The target is a helix-turn-helix transcriptional regulator from Desulfovibrio.

Target sequence (residues cited without a prefix): MNQTAETARSYTPPAGRKYLFTDDLVRITGIPATTWQKWRSLKKGPPYRKLGRRPAYDPVDVQKWDEAQKIVTE

Starting antibody Fv (heavy chain H: and light chain L:, each numbered sequentially): VH: EVKLEESGGGLVQPGGSMKLSCVASRFTFSDYYMNWVRQSPEKGLEWVAQIASADDDYATHYAESVKGRFTISRDDSKSSVYLQMNNLRAEDTGIYYCTGDDFRNWGQGTLVTVSA VL: DIVMTQAAPSVPVTPGESVSISCRSSKSLLSSFGVYLLYWFLQRPGQSPQLLIYRASNRASGVPDRFSGSGSGTAFTLRISRVEAEDVGVYYCMQDLEWPLTFGAGTKLELK

Co-folded model of the target and the binder:
Amino acid sequence: MNQTAETARSYTPPAGRKYLFTDDLVRITGIPATTWQKWRSLKKGPPYRKLGRRPAYDPVDVQKWDEAQKIVTE
Amino acid sequence: EVKLEESGGGLVQPGGSMKLSCVASRFTFSDYYMNWVRQSPEKGLEWVAQIASADDDYATHYAESVKGRFTISRDDSKSSVYLQMNNLRAEDTGIYYCTGDDFRNWGQGTLVTVSA
Amino acid sequence: DIVMTQAAPSVPVTPGESVSISCRSSKSLLSSFGVYLLYWFLQRPGQSPQLLIYRASNRASGVPDRFSGSGSGTAFTLRISRVEAEDVGVYYCMQDLEWPLTFGAGTKLELK
């Protein structure tokens, strides 16, 4: 088992921001905005909040959600 | 079968204003972010502005060259996106296209000419 | 802004030949997930741009398999095998890694 600090996908907002918006996630993951929207409608995908009326994602929550999508094979 | 159609272009003097429209058909328009992209012989293709879907609170982004002068907006009930252009300059001359955020569908473009 | 450079303004080709069109970016287009945010378009004379390749190497729906994209980092290539008359036009690369979105100046494919 190798749990290095250099593993993994990183969900880092642009400098000066705390939260990720949909377009940030599209650029990070390649998953289109319409899919993020559909996941919100179906109550799938990472937890999010609204800043005003704009969906915003805590990077920690997105990281946790991403890890939960892992399917372990042997 | 998807169709985007721009309109509203024409001749305008420097300092003038113009509003472009783009109407979508056979398209789940409300789900898509929409862009305006313009084209001129001098600058080639140039991205102008983007507006997000309602679910992303219609968030907007603008090219620096048009910030403060252009406003992108949309009306999902009419499957339309708009570009209000104020304080027009000669360098705004070009063919203006609308396209979705996957860039698969483009309109035919509408010509804007800014000339004294 | 990320500058997109297509060094060749035009490329002459004989029908049936293969050709490559190059695009370079001033900064790596790799997202933190290993996705390259580079797109290729064809604009035929008198027409709107048409998407050919998204995310550097994925053909858009309806695009013939003689078109392929490759590259990494800052250097990208569109390859067209067995060029046909309908492939005439201007080829543009575009990046969507950062605002503002930016295009290359275009490479015109001309039949000899």

All structures and binding effects described here are computed, not measured.

## Candidate 1

H:Y32->D, in CDR-H1, is predicted to impair binding severely. The tyrosine has no stable target contact, so the contacts do not explain why the variant cannot be placed reliably. The loop may need a bulky, uncharged residue here.

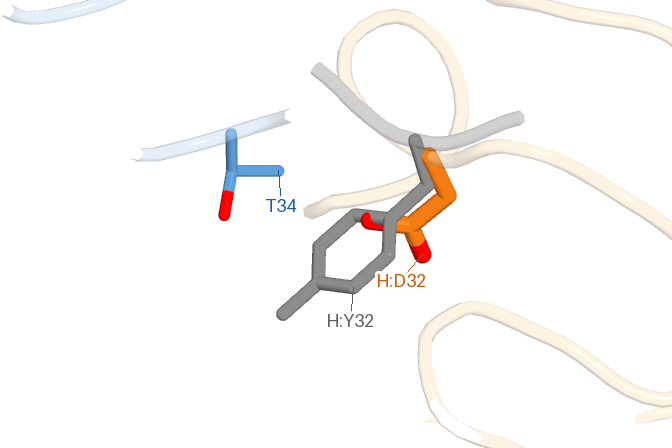
H:Y32->D near target T34, with the old side chain gray, the new one orange and target residues blue. In every panel, a dashed line is a polar contact in that particular model; the text goes by what most predictions agree on, which may be fewer bonds.

## Candidate 2

With H:Y33->L/L:S32->K, predicted binding is far weaker. H:Y33 in CDR-H1 rests against A33, and L:S32 in CDR-L1 hydrogen-bonds to the S10 backbone. No dependable complex emerges, and either the lost ring or the long, charged lysine could be responsible.

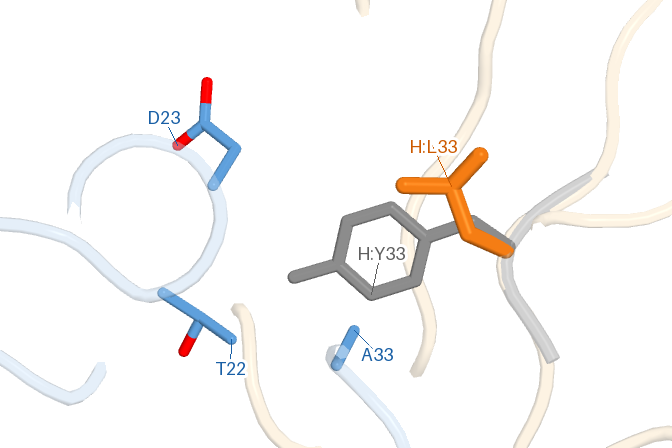
H:Y33->L overlaid on the earlier pose, with target T22, D23 and A33.

## Candidate 3

L:F33->Q, in CDR-L1, is predicted to be beneficial and enters the working design. The phenylalanine lies against R9, Y11, I28 and T29, whereas glutamine hydrogen-bonds to Y11 and packs against T29 and I31. Its amide probably suits this partly polar patch better than a ring does.

Other contacts shift too. Framework residue H:H61 gains a hydrogen bond to D23, and L:S28 one to E6, while L:S31 leaves I28 and L:S32 releases the S10 backbone.

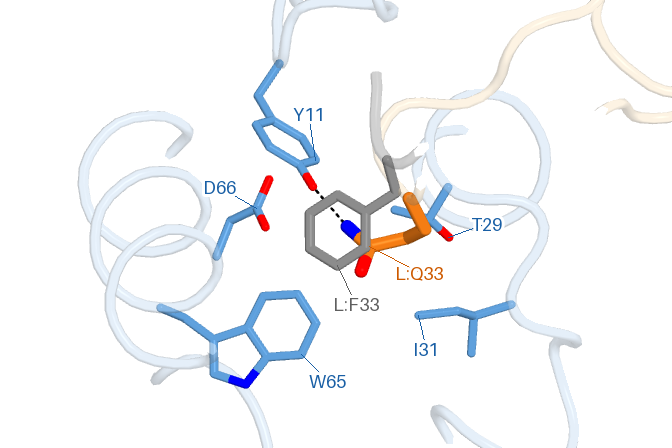
L:F33->Q, with the old binder overlaid on the new pose, and target Y11, T29, I31, W65 and D66.

## Candidate 4

L:S28->A/L:S31->T sharply reduces predicted binding. These CDR-L1 serines hydrogen-bond to E6 and the T29 backbone, respectively. Alanine lacks the hydroxyl and threonine's methyl may crowd T29, but the variant's placement is too uncertain to tell which matters.

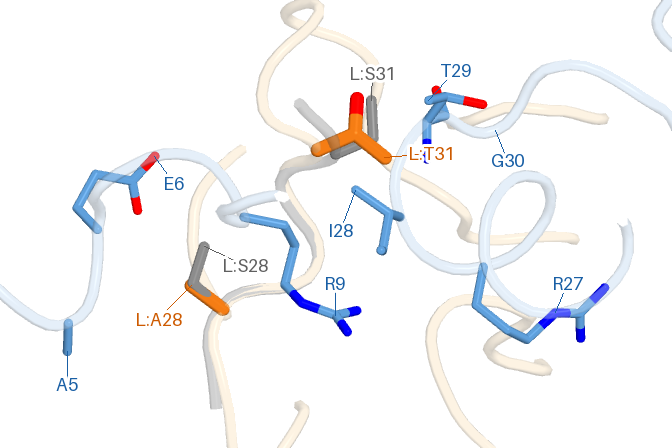
L:S28->A/L:S31->T overlaid on the earlier pose, with target residues including E6 and T29.

## Candidate 5

Predicted binding is much weaker after H:D56->E, in CDR-H2. The aspartate hydrogen-bonds to T22 and forms a salt bridge with R40. Glutamate keeps the charge yet yields no reliable binding geometry, suggesting that side-chain length matters in reaching both partners.

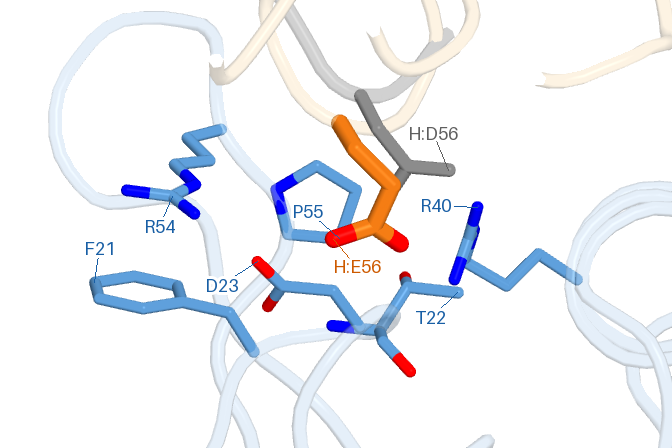
H:D56->E overlaid on the earlier pose, with target residues including T22 and R40.

## Candidate 6

H:D56->L/L:S31->W is predicted to be highly deleterious. Leucine cannot make the polar bonds to T22 and R40, and tryptophan puts a large ring where serine fits against T29. The complex is not modelled convincingly, and either mutation might account for that.

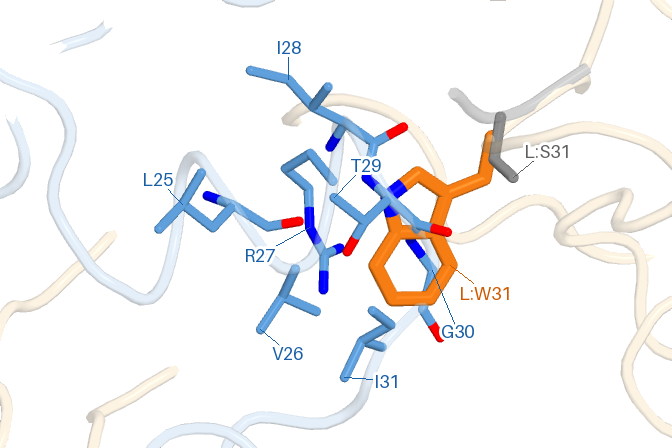
L:S31->W overlaid on the earlier pose, with target residues L25 to I31.

## Candidate 7

H:D101->E/L:S32->T is predicted to improve binding, and both mutations are carried forward. In CDR-H3, the aspartate only grazes A33, while the longer glutamate hydrogen-bonds to its backbone. L:T32 keeps the hydrogen bonds that serine now makes to Y11 and the I28 backbone, and adds packing against R9, although L:L30 loses contact with A8. Extra reach and an extra methyl may both help, but their effects are not separated.

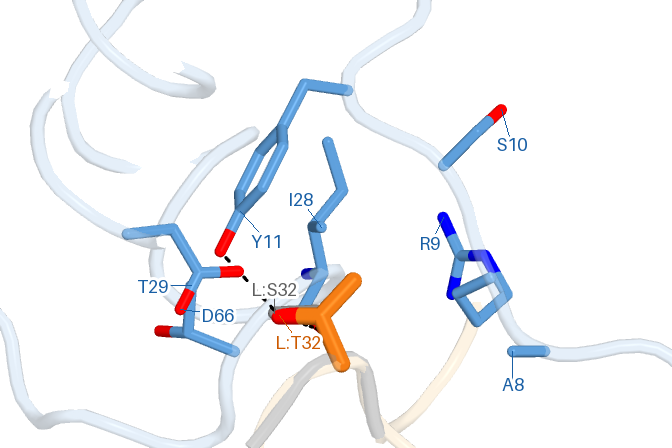
L:S32->T with target residues including R9, Y11 and I28.

## Candidate 8

For L:W99->L, in CDR-L3, predicted binding is greatly reduced. The tryptophan packs against R27, and the leucine variant finds no settled position on the target. A broad aromatic face probably supports arginine better than a small aliphatic side chain.

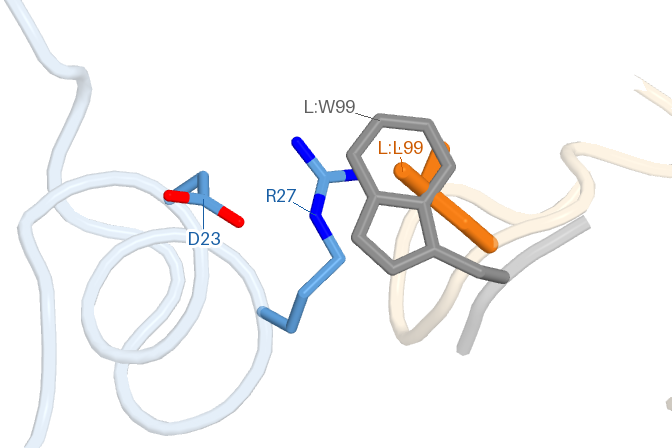
L:W99->L overlaid on the earlier pose, with target D23 and R27.

## Candidate 9

H:D55->T/L:Y36->F weakens predicted binding. In CDR-H2, threonine still lies against Q37 and hydrogen-bonds to Q37 and R40, but the salt bridge to R40 is gone. In CDR-L1, only a marginal contact with Q3 disappears. The lost charge pair is the likelier cause, though neither mutation is tested alone.

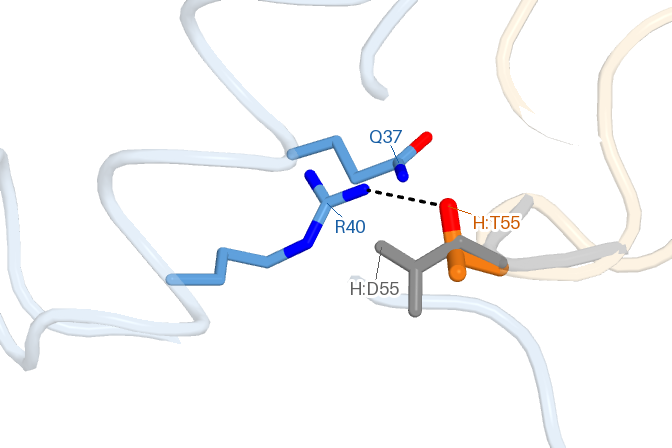
H:D55->T with target Q37 and R40.

## Candidate 10

H:A59->K, in CDR-H2, is predicted to impair binding strongly. The alanine just brushes R54, and with lysine the complex is poorly defined. A long cation may be both crowded and repelled beside this arginine.

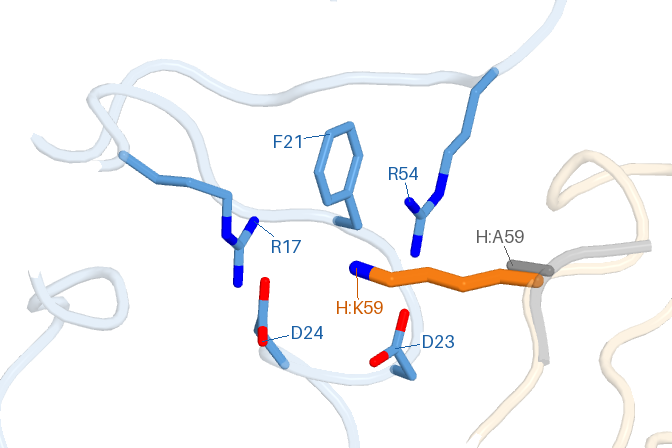
H:A59->K overlaid on the earlier pose, with target residues including D23 and R54.

## Candidate 11

Predicted binding falls steeply with H:D57->K. This CDR-H2 aspartate sits against R53 and R54, so charge reversal plausibly turns attraction into repulsion. No credible pose is obtained for the variant.

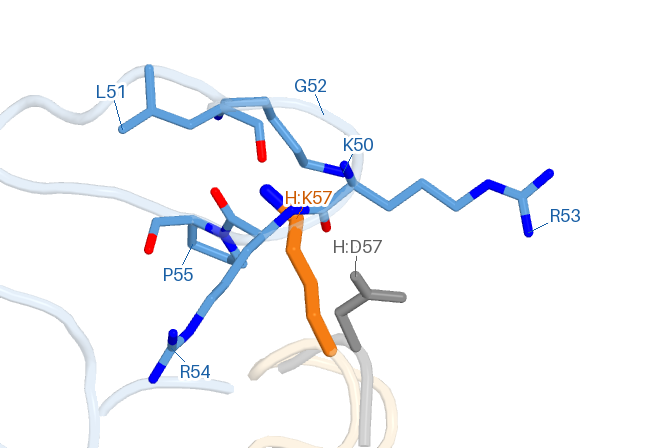
H:D57->K overlaid on the earlier pose, with target residues K50 to P55.

## Candidate 12

With L:D96->S/L:L97->R, in CDR-L3, predicted binding is stronger, and the pair joins the working design. L:S96 gives up aspartate's salt bridge with R27 but keeps the main-chain hydrogen bond to it. L:R97 bonds to the R27 backbone, replacing leucine's main-chain bond to R9, and L:T32 gains a main-chain bond to R9. The new hydrogen bonds may outweigh the salt bridge, though neither mutation can be credited individually.

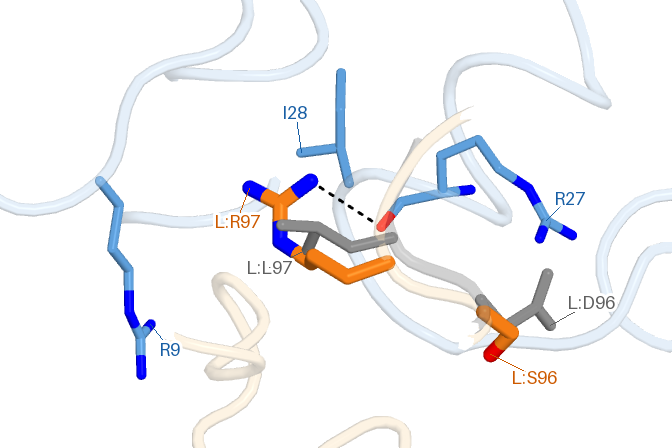
L:D96->S/L:L97->R with target R9, R27 and I28.

## Candidate 13

H:D56->L/L:S96->M is predicted to be very deleterious, leaving no trustworthy pose. Leucine again removes the carboxylate that bridges T22 and R40. Methionine could in principle keep serine's main-chain bond to R27, so suspicion falls on H:L56, although the added bulk may contribute.

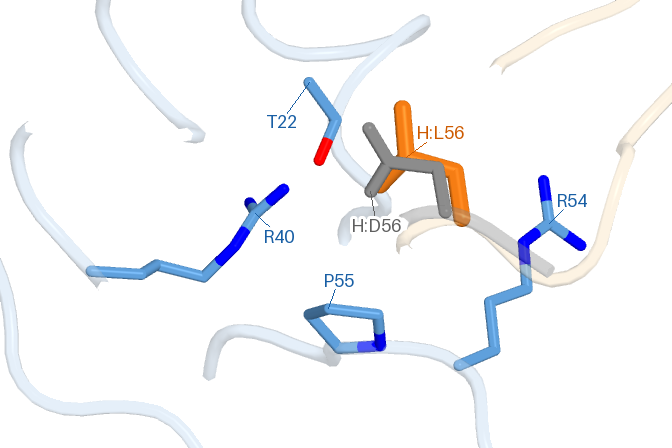
H:D56->L overlaid on the earlier pose, with target T22, R40, R54 and P55.

## Candidate 14

Predicted binding is reduced by L:T32->L. Leucine preserves packing against R9, Y11 and I28 and the backbone-to-backbone bond with I28. It loses the other hydrogen bonds to these residues, which suggests that a small hydroxyl side chain is worth more here than hydrophobic bulk.

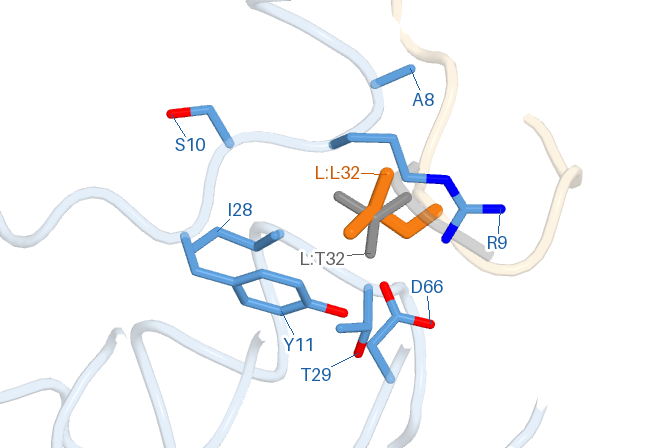
L:T32->L with target residues including R9, Y11 and I28.

## Candidate 15

H:Y32->M leaves predicted binding essentially unchanged and is not retained. The tyrosine now packs against T34, while methionine makes no persistent contact. That packing therefore seems dispensable, and the contrast with aspartate in candidate 1 points to a need for bulk or neutrality rather than a ring.

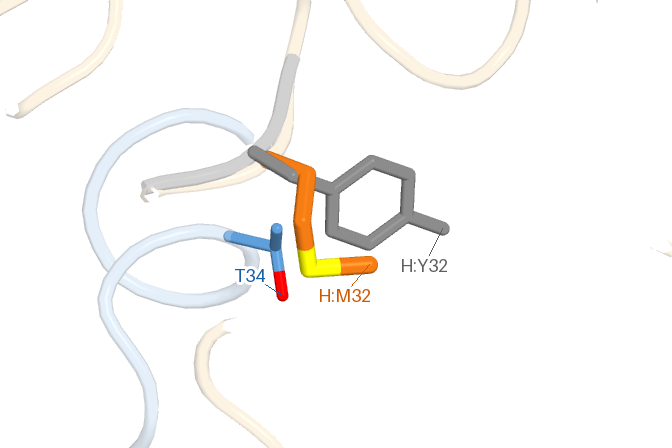
H:Y32->M with target T34.

## Candidate 16

For H:D55->T/L:T32->P, predicted binding is far weaker. H:T55 leaves Q37 and R40 for P55. L:P32, with neither a hydroxyl nor a backbone NH, packs against S10, Y11 and I28 but makes none of threonine's hydrogen bonds.

H:D31 and H:S53 also lose their bonds to Q37, and H:D57 leaves R53. New packing against D23, T29 and P32 apparently does not compensate. The larger loss than in candidate 9 hints at proline, but the backgrounds differ.

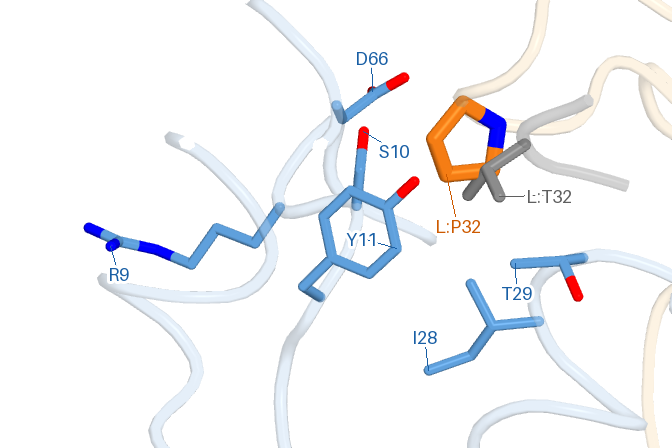
L:T32->P with target residues including S10, Y11 and I28.

## Candidate 17

L:Q33->F/L:S96->E is predicted to impair binding. Phenylalanine packs against R9, I31, W65 and D66 but forfeits the hydrogen bond to Y11. Glutamate restores a salt bridge with R27 and keeps the main-chain bond. Candidate 3 makes the loss of glutamine the likelier cause, and the salt bridge is evidently not enough to rescue the pair.

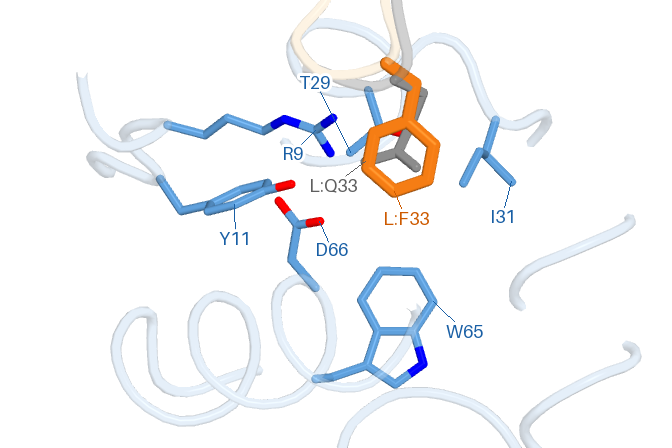
L:Q33->F with target R9, Y11, T29, I31, W65 and D66.

## Final design and target preferences

The best design is candidate 12, which carries H:D101->E/L:S32->T/L:F33->Q/L:D96->S/L:L97->R. Its predicted binding is much stronger than that of the starting antibody, and its interface is modelled with confidence.

Final sequence: VH: EVKLEESGGGLVQPGGSMKLSCVASRFTFSDYYMNWVRQSPEKGLEWVAQIASADDDYATHYAESVKGRFTISRDDSKSSVYLQMNNLRAEDTGIYYCTGEDFRNWGQGTLVTVSA VL: DIVMTQAAPSVPVTPGESVSISCRSSKSLLSTQGVYLLYWFLQRPGQSPQLLIYRASNRASGVPDRFSGSGSGTAFTLRISRVEAEDVGVYYCMQSREWPLTFGAGTKLELK

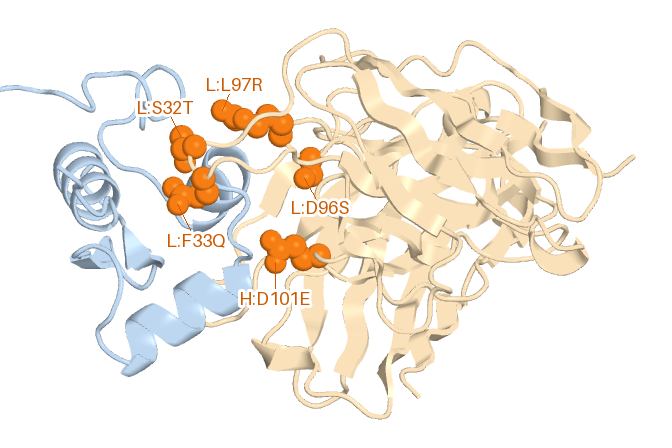
The whole final complex, with the target pale blue, the binder pale orange and side chains that differ from the start as orange spheres.

On the heavy chain, the predictions favor an acidic CDR-H2. H:D55 and H:D56 pair with R40, H:D56 also bonds to T22, and H:D57 forms a salt bridge with R53. H:D31 and H:S53 hold Q37, H:H61 engages D23, and H:Y33 and H:E101 meet A33.

On the light chain, they favor hydrogen-bonding side chains in CDR-L1: serine at L:31 against T29, a small hydroxyl residue at L:32 for Y11 and I28, and glutamine at L:33 for Y11. At R27 they favor the aromatic face of L:W99 and the backbone-mediated bonds of L:S96 and L:R97, with no apparent need for a salt bridge.

The predictions argue against lysine near R53 and R54, lengthening or neutralizing H:D56, aspartate at H:32, leucine at L:99, and nonpolar residues in place of L:T32 or L:Q33.